# Shaping a nanobody against CutA

The target is the divalent-cation tolerance protein CutA from Cyanophyceae.

Target sequence: MATYGIVLVTVDTQESAQEIAQALVGDRLAACVNLYPIHSVYTWEGKVEQAAEWQLIIKTDLALFPKIETALGMLHPYDVPEILAIPIHQGSEPYMAWLAHNTQSSG

Starting nanobody, numbered sequentially rather than by an antibody scheme: QVQLVESGGGLVQAGGSLRLSCAASGFAVSDYGMGWYRQAPGKQRELVAAIRSSGITYYGDSVKGRFTISRGNAKNTVYLQMNSLSVEDTAVYYCARVASLRSRIGLEEGYAYWGQGTQVTVSS

All structures and binding outcomes here are computed predictions, not laboratory measurements.

## The target's G73 to V80 stretch and its neighbours

Candidate 1. Binder R52 hydrogen-bonds to the target backbone at G73, H76 and Y78. Binder A99 grazes target W44, L101 rests on target W44 and V80, and R104 forms a salt bridge with target D12. Say we introduce R52K+A99D+L101P+R104H: gain, loss or no real change?

Result: A predicted gain, and this becomes the reference, the design on which further changes are built. K52 keeps the backbone bonds and also meets target D79. P101 retains leucine's contacts, D99 still grazes W44, and H104 hydrogen-bonds to D12 while lying against target P77 and Y78. Proline may help preshape the binder's CDR3 loop, but this comparison cannot divide the credit.

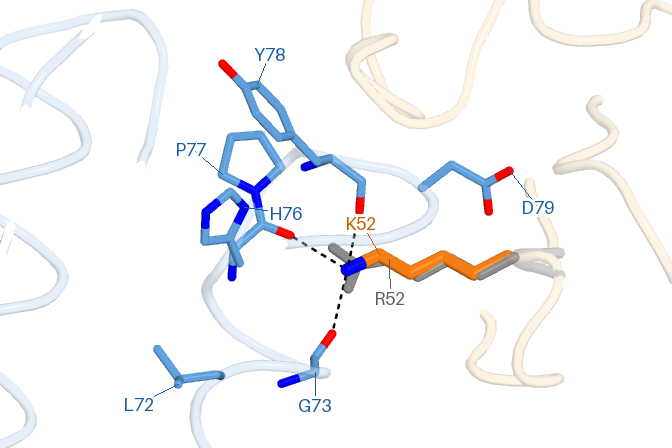
R52K beside target G73, H76, Y78 and D79, with the old side chain gray, the new one orange and target residues blue. Only one of the repeated predictions is pictured each time, with dashes for its possible hydrogen bonds; the discussion ignores those that don't recur across predictions.

Candidate 2. Binder I105 makes a backbone-to-backbone hydrogen bond with target P77. Gain, loss or no change from I105T?

Result: No real change is predicted, so the reference stays. T105 keeps the bond and adds contact with target D79. A main-chain bond can plausibly be made equally well by either residue.

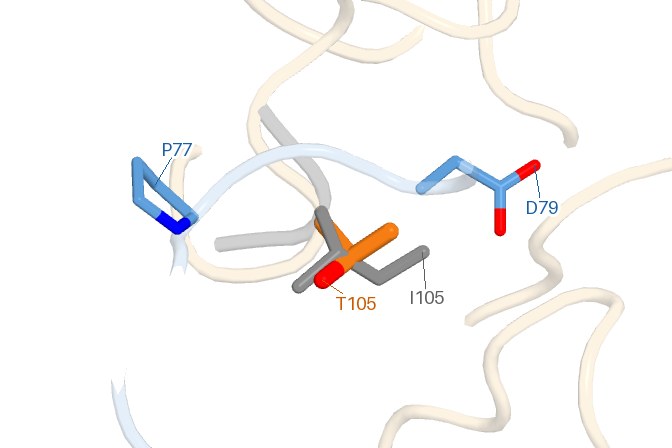
I105T beside target P77 and D79.

Candidate 3. Binder G33 and S103 both hydrogen-bond to target D79 through their backbones. Is G33D+S103I likely to strengthen binding?

Result: No, predicted binding is far weaker, and the binder cannot be placed reliably. Aspartate may bring a repelling charge close to D79, or isoleucine may crowd a space that suits serine.

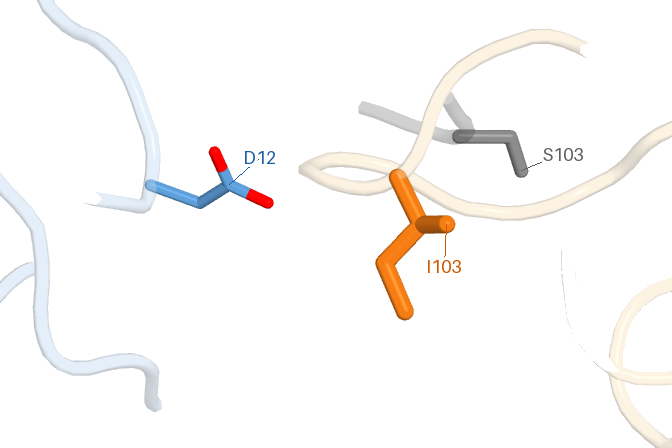
S103I overlaid on the reference pose, near target D12.

Candidate 4. Binder K52 bonds to the target backbone, I56 rests on target G73, and S103 and H104 bond to target D79 and D12, respectively. With K52N+I56H+S103Y+H104N, is binding tightened or loosened?

Result: Greatly loosened in the prediction, with no trustworthy complex to inspect. Asparagine may be too short to replace lysine, and tyrosine too bulky at 103, though any of the changes could contribute.

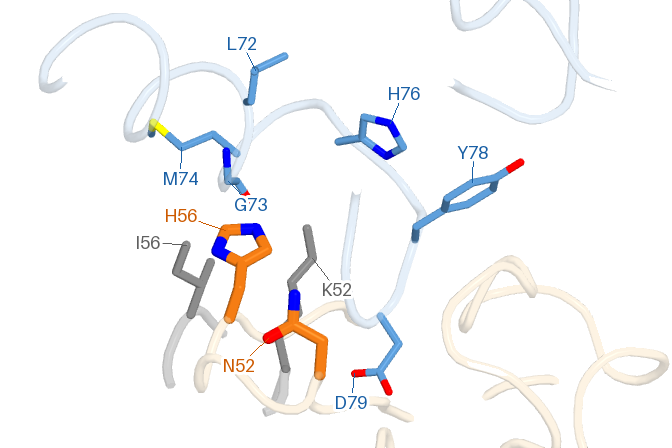
K52N+I56H near target G73, M74, H76 and Y78.

Candidate 5. Binder S100 and P101 sit against target W44, K52 bonds to target G73, H76 and Y78, and H104 bonds to target D12. What would you expect from K52R+S100T+P101I+H104R?

Result: Expect weaker binding. T100 and I101 preserve the old contacts, and R104 restores the D12 salt bridge, but R52 lacks lysine's bond to Y78 and its contact with target D79. Lysine's compact charged tip may fit among these backbone oxygens better than arginine's broad one, although that change is not isolated here.

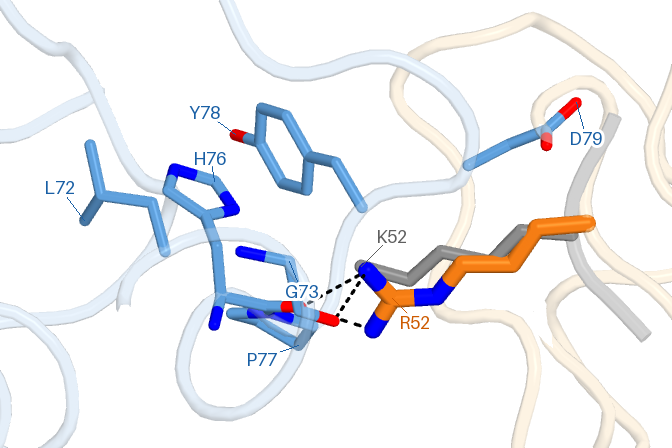
K52R beside target G73, H76, Y78 and D79.

## CDR1 and CDR2 beside target D79

Candidate 6. In the reference, binder Y32 only brushes target D79. Should Y32A be avoided?

Result: Not necessarily; it is predicted to be neutral, and the reference keeps tyrosine. A32 brushes D79 too, which suggests that the aromatic ring contributes little in this design.

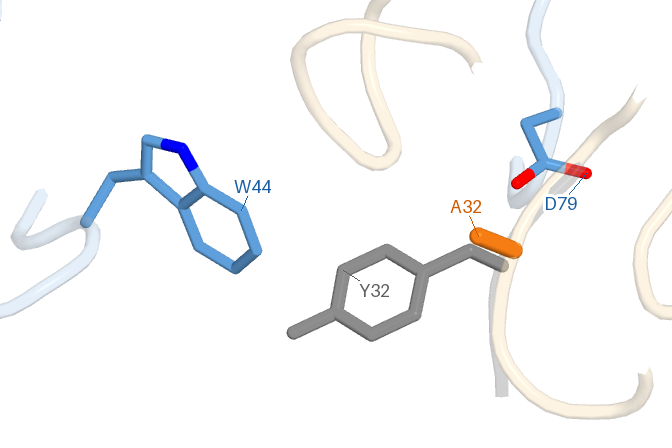
Y32A near target W44 and D79.

Candidate 7. Binder S53 hydrogen-bonds to target D79 through both backbone and side chain, while Y32 makes only glancing contact. Say we introduce Y32A+S53G: gain, loss or no real change?

Result: A predicted loss. A32 still skims D79, and G53 keeps the backbone bond, but the side-chain bond is gone. Since Y32A alone is neutral, S53G is the likely cause. A hydroxyl is a good partner for the target's carboxylate, and glycine may also loosen the binder's loop.

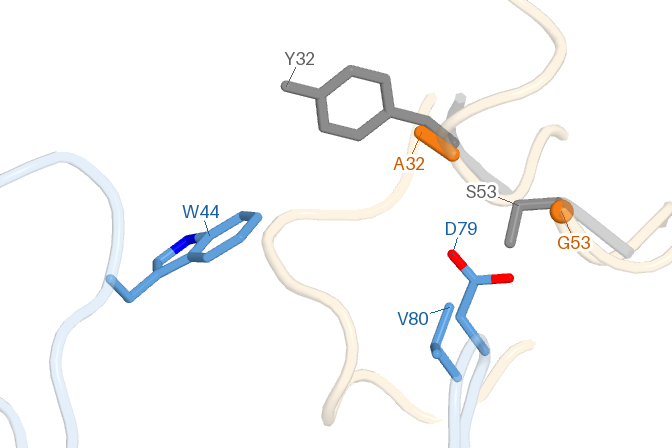
Y32A+S53G near target W44, D79 and V80.

## Along CDR3 and the edge of CDR2

Candidate 8. Binder Y58 has no lasting contact with the target, and I105 bonds to the backbone of target P77. Gain, loss or no change from Y58F+I105P?

Result: A predicted gain, and both changes enter the reference. Proline has no backbone NH to donate, so the P77 bond disappears, and P105 rests against target D79 instead. F58 still has no lasting contact. A stiffer CDR3 might outweigh the lost bond, but the two changes' effects cannot be separated.

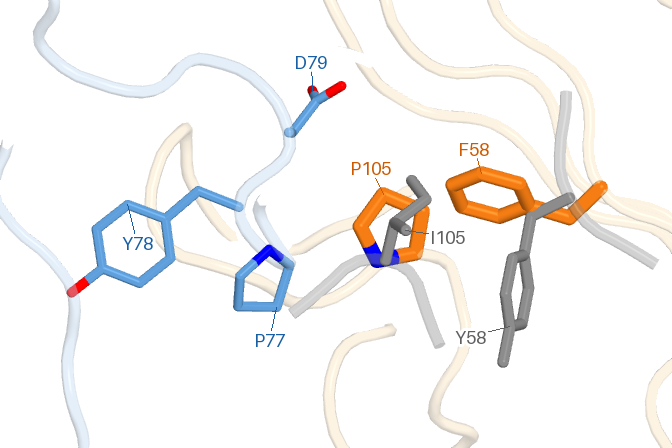
Y58F+I105P with target P77, Y78 and D79.

Candidate 9. Binder S100 lies against target W44, and P105 against target D79. Is S100R+P105M likely to strengthen binding?

Result: No, it is predicted to weaken binding sharply, and no dependable arrangement emerges. Arginine may be too large beside W44, while methionine gives up whatever rigidity proline supplies.

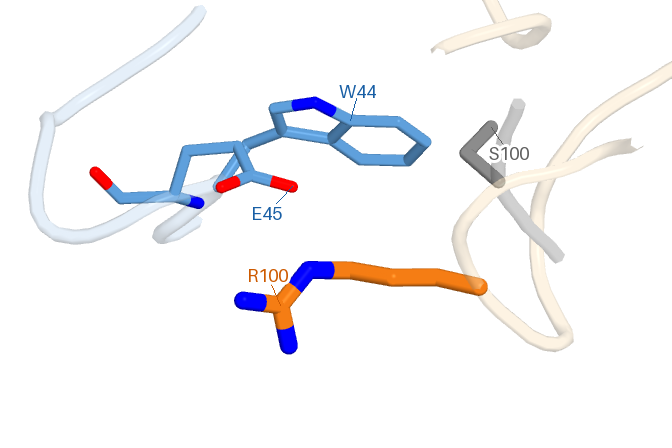
S100R near target W44 and E45.

Candidate 10. Binder R102 lies against target Y42 and Y78 and forms a salt bridge with target E53. Binder S100 meets target W44, while Y32 and Y113 only skim the target. With Y32H+S100T+R102K+Y113W, is binding tightened or loosened?

Result: Much loosened, by the look of the prediction, which leaves the binder's position uncertain. R102K is a reasonable suspect, because lysine keeps the charge but lacks the flat guanidinium group that suits both aromatic rings and a carboxylate. The other changes may share the blame.

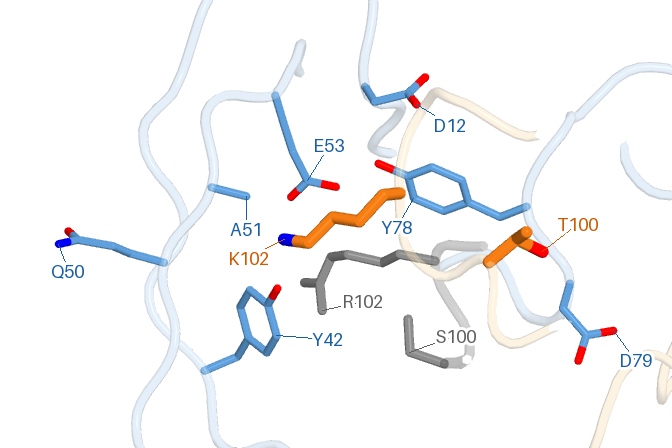
S100T+R102K overlaid on the reference pose, near target Y42, E53 and Y78.

Candidate 11. Binder G106 makes no persistent contact with the target. What would you expect from G106L?

Result: Expect stronger binding, and G106L joins the reference. L106 makes no persistent contact either, yet binder F58 now settles against target M74. Direct contacts at 106 do not explain the gain. Replacing a flexible glycine may restrict CDR3 or subtly shift how the binder sits.

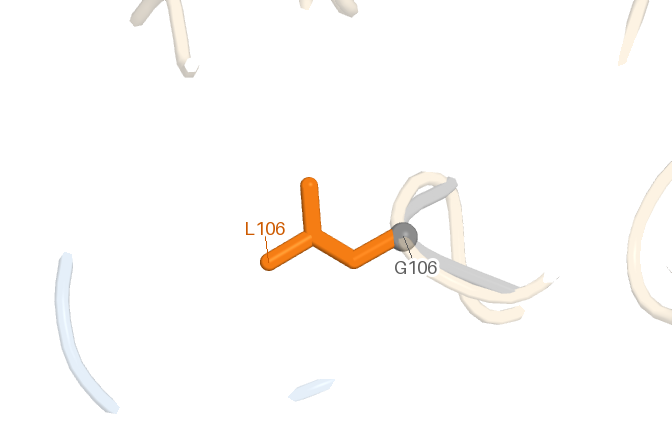
G106L, with no target residue close enough to be drawn.

## Around target M74 and D12

Candidate 12. Binder F58 rests on target M74 and V98 on target D79, while D99 grazes target W44 and H104 bonds to target D12. Should F58L+V98T+D99R+H104R be avoided?

Result: Yes, predicted binding drops. L58 loses M74, and T98 hardly reaches D79. R99 gains a backbone hydrogen bond to W44 and a salt bridge with target E49, and R104 forms one with D12. The new charge pairs apparently fail to make up for the lost packing, perhaps because charged groups pay a price for leaving water.

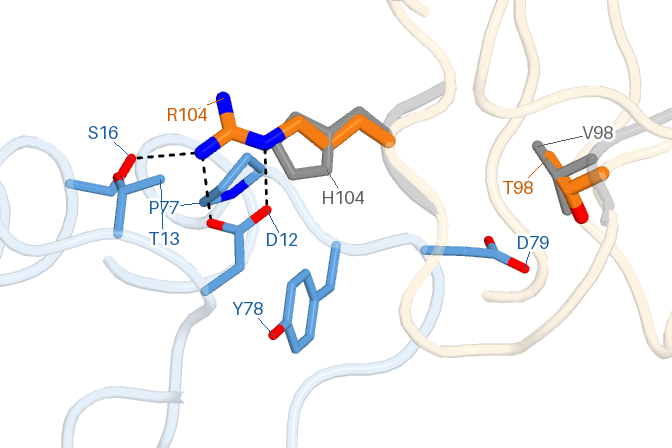
V98T+H104R with target D12, S16, P77 and D79.

Candidate 13. Binder K52 reaches the backbone of target G73, H76 and Y78, and F58 touches target M74. Say we introduce K52T+F58S: gain, loss or no real change?

Result: A large predicted loss. T52 makes none of lysine's hydrogen bonds and merely brushes target D79, while S58 loses contact with M74. Both side chains seem too short to reach the old partners, though their shares of the loss are unknown.

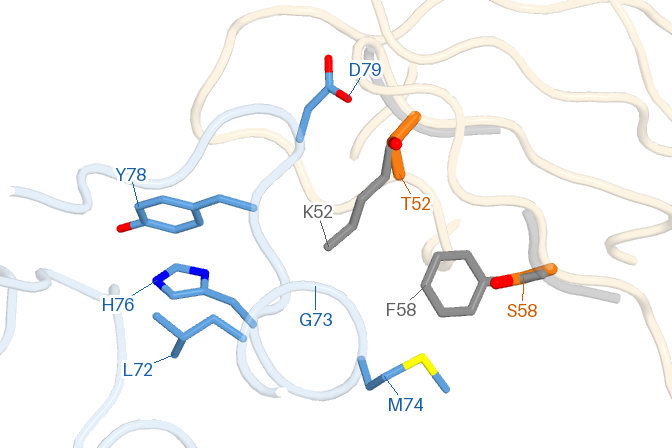
K52T+F58S near target G73, M74, H76 and Y78.

Candidate 14. Binder H104 hydrogen-bonds to target D12 and lies against target P77 and Y78. Gain, loss or no change from H104R alone?

Result: Essentially no change is predicted, and histidine stays. R104 forms a salt bridge with D12, bonds to target S16 and keeps P77, but gives up Y78. The trade looks even, which suggests that the losses in candidates 5 and 12 come from their other changes.

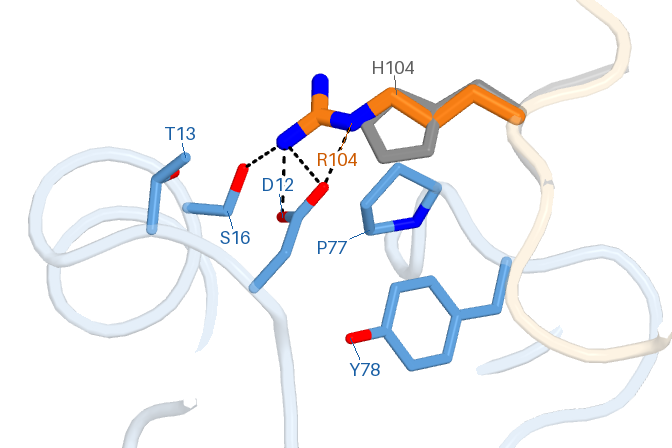
H104R among target D12, T13, S16, P77 and Y78.

Candidate 15. Binder I56 sits against G73 in a target helix. Is I56T likely to strengthen binding?

Result: No, it is predicted to be neutral, and isoleucine stays. T56 only skims target G73 and M74, so close hydrophobic contact from this position appears dispensable.

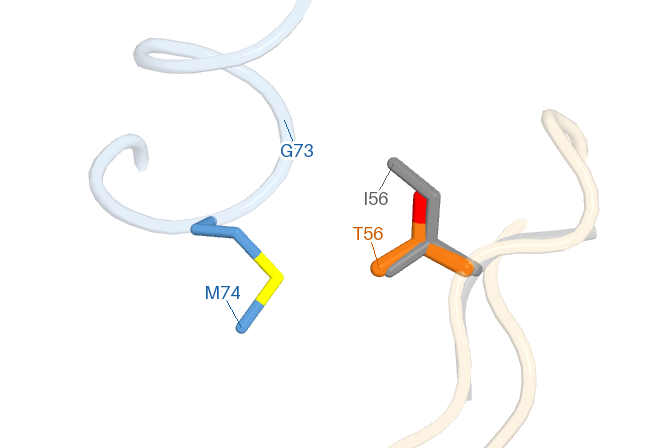
I56T beside target G73 and M74.

## Target W44 and the H76 to V80 loop

Candidate 16. Binder P101 rests on target W44 and V80 and pairs with the backbone of target D79 and V80. Binder Y32 now also meets W44, while R97 and D99 graze target E45 and W44, respectively. With Y32N+R97Q+D99N+P101E, is binding tightened or loosened?

Result: Severely loosened in the prediction, with no reliable placement of the binder. Glutamate at 101 would put a charge against a hydrophobic patch and remove proline's constraint. That is a plausible cause, but the other changes cannot be excluded.

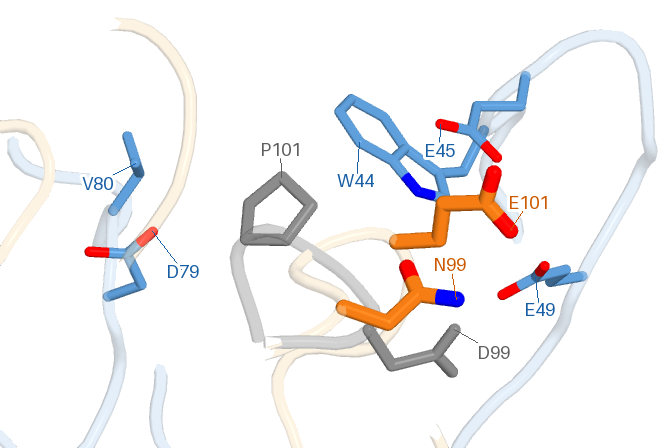
D99N+P101E overlaid on the reference pose, near target W44, E45, D79 and V80.

Candidate 17. Binder K52 bonds to the backbone of target G73, H76 and Y78, and H104 to target D12. What would you expect from K52R+H104R?

Result: Expect weaker binding. R52 bonds to the same residues and R104 forms its salt bridge, but binder F58 loses target M74. Because H104R alone is neutral on this reference, K52R is the likely cause. The larger arginine may satisfy the same backbone only by seating CDR2 less well.

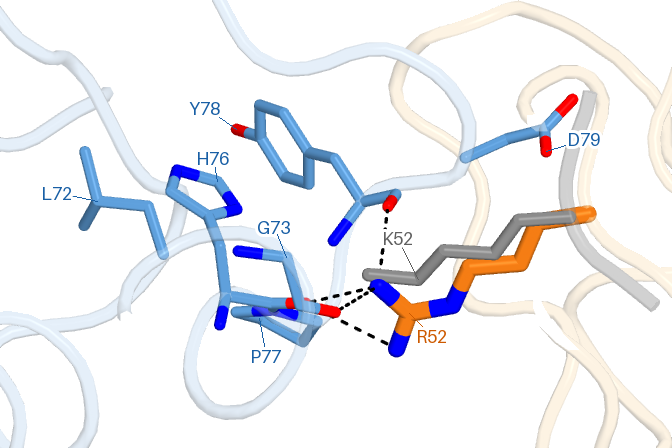
K52R with target G73, H76, P77 and Y78.

Candidate 18. Binder R97 lightly touches target E45, while K52 bonds to the target backbone. Should K52S+R97W be avoided?

Result: Yes, predicted binding falls steeply, and the complex is too uncertain to show new contacts. Serine probably cannot span the distance that lysine does, in line with the other short replacements at 52. Tryptophan could also disturb the base of CDR3.

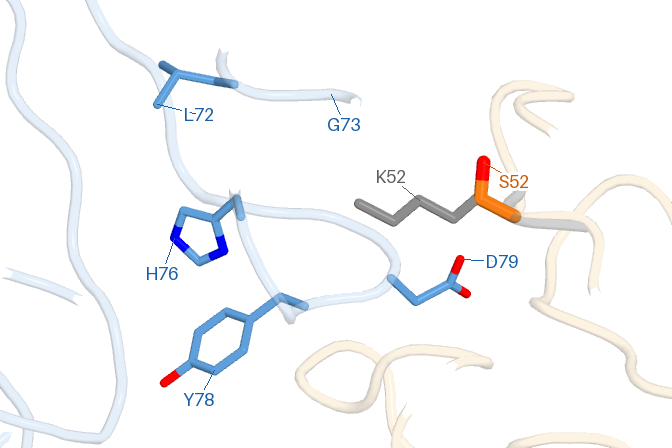
K52S overlaid on the reference pose, near target G73, H76 and Y78.

Candidate 19. Binder S100 contacts target W44, and P105 contacts target D79. Say we introduce S100T+P105I: gain, loss or no real change?

Result: A predicted loss. T100 still meets W44 and I105 regains the backbone bond to target P77, but binder H104 loses target Y78. This fits a role for proline in shaping the loop. However, every candidate containing S100T fares worse, so threonine may also be responsible.

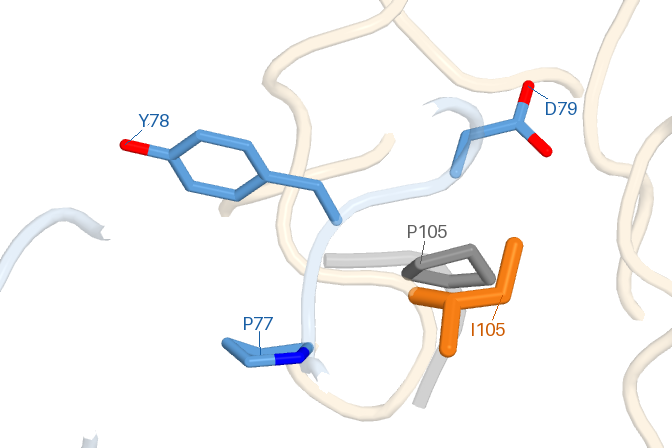
P105I beside target P77, Y78 and D79.

## The whole interface

The best design is candidate 11, which carries R52K+Y58F+A99D+L101P+R104H+I105P+G106L. Its predicted binding is far better than that of the starting nanobody, and its interface is modelled with moderate confidence.

Final sequence: QVQLVESGGGLVQAGGSLRLSCAASGFAVSDYGMGWYRQAPGKQRELVAAIKSSGITFYGDSVKGRFTISRGNAKNTVYLQMNSLSVEDTAVYYCARVDSPRSHPLLEEGYAYWGQGTQVTVSS

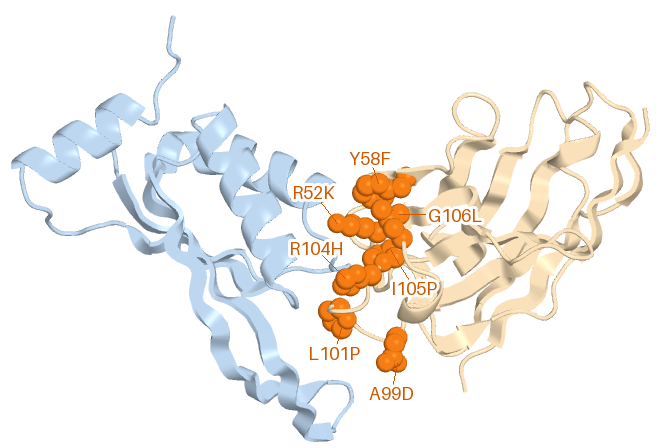
The final complex, with the target pale blue, the binder pale orange and side chains that differ from the start as orange spheres.

The predictions favor a binder that surrounds the target's G73 to V80 stretch, especially D79. Lysine at binder position 52 reaches the target backbone and appears to suit it better than arginine. Binder S53 offers D79 a hydroxyl, while the small G33 and S103 bond to it through their backbones.

Around this core, the favored binder has serine at 100 against target W44, proline at 101 against target W44 and V80, arginine at 102 against target Y42, E53 and Y78, and phenylalanine at 58 against target M74. Proline at 105 and leucine at 106 may help through loop shape, and only the leucine's benefit is seen in isolation. There is some freedom elsewhere in the binder: position 104 accepts histidine or arginine opposite target D12, 32 tolerates alanine, and 56 tolerates threonine.

The predictions disfavor short side chains at binder position 52, losing the hydroxyl at 53 or the ring at 58, acidic residues at 33 or 101, added bulk at 100 or 103, and lysine at 102. Most of these warnings are inferred from combined changes. Extra salt bridges bring no clear predicted benefit here, so preserving the fit around the target's loop appears to matter more than adding charge pairs.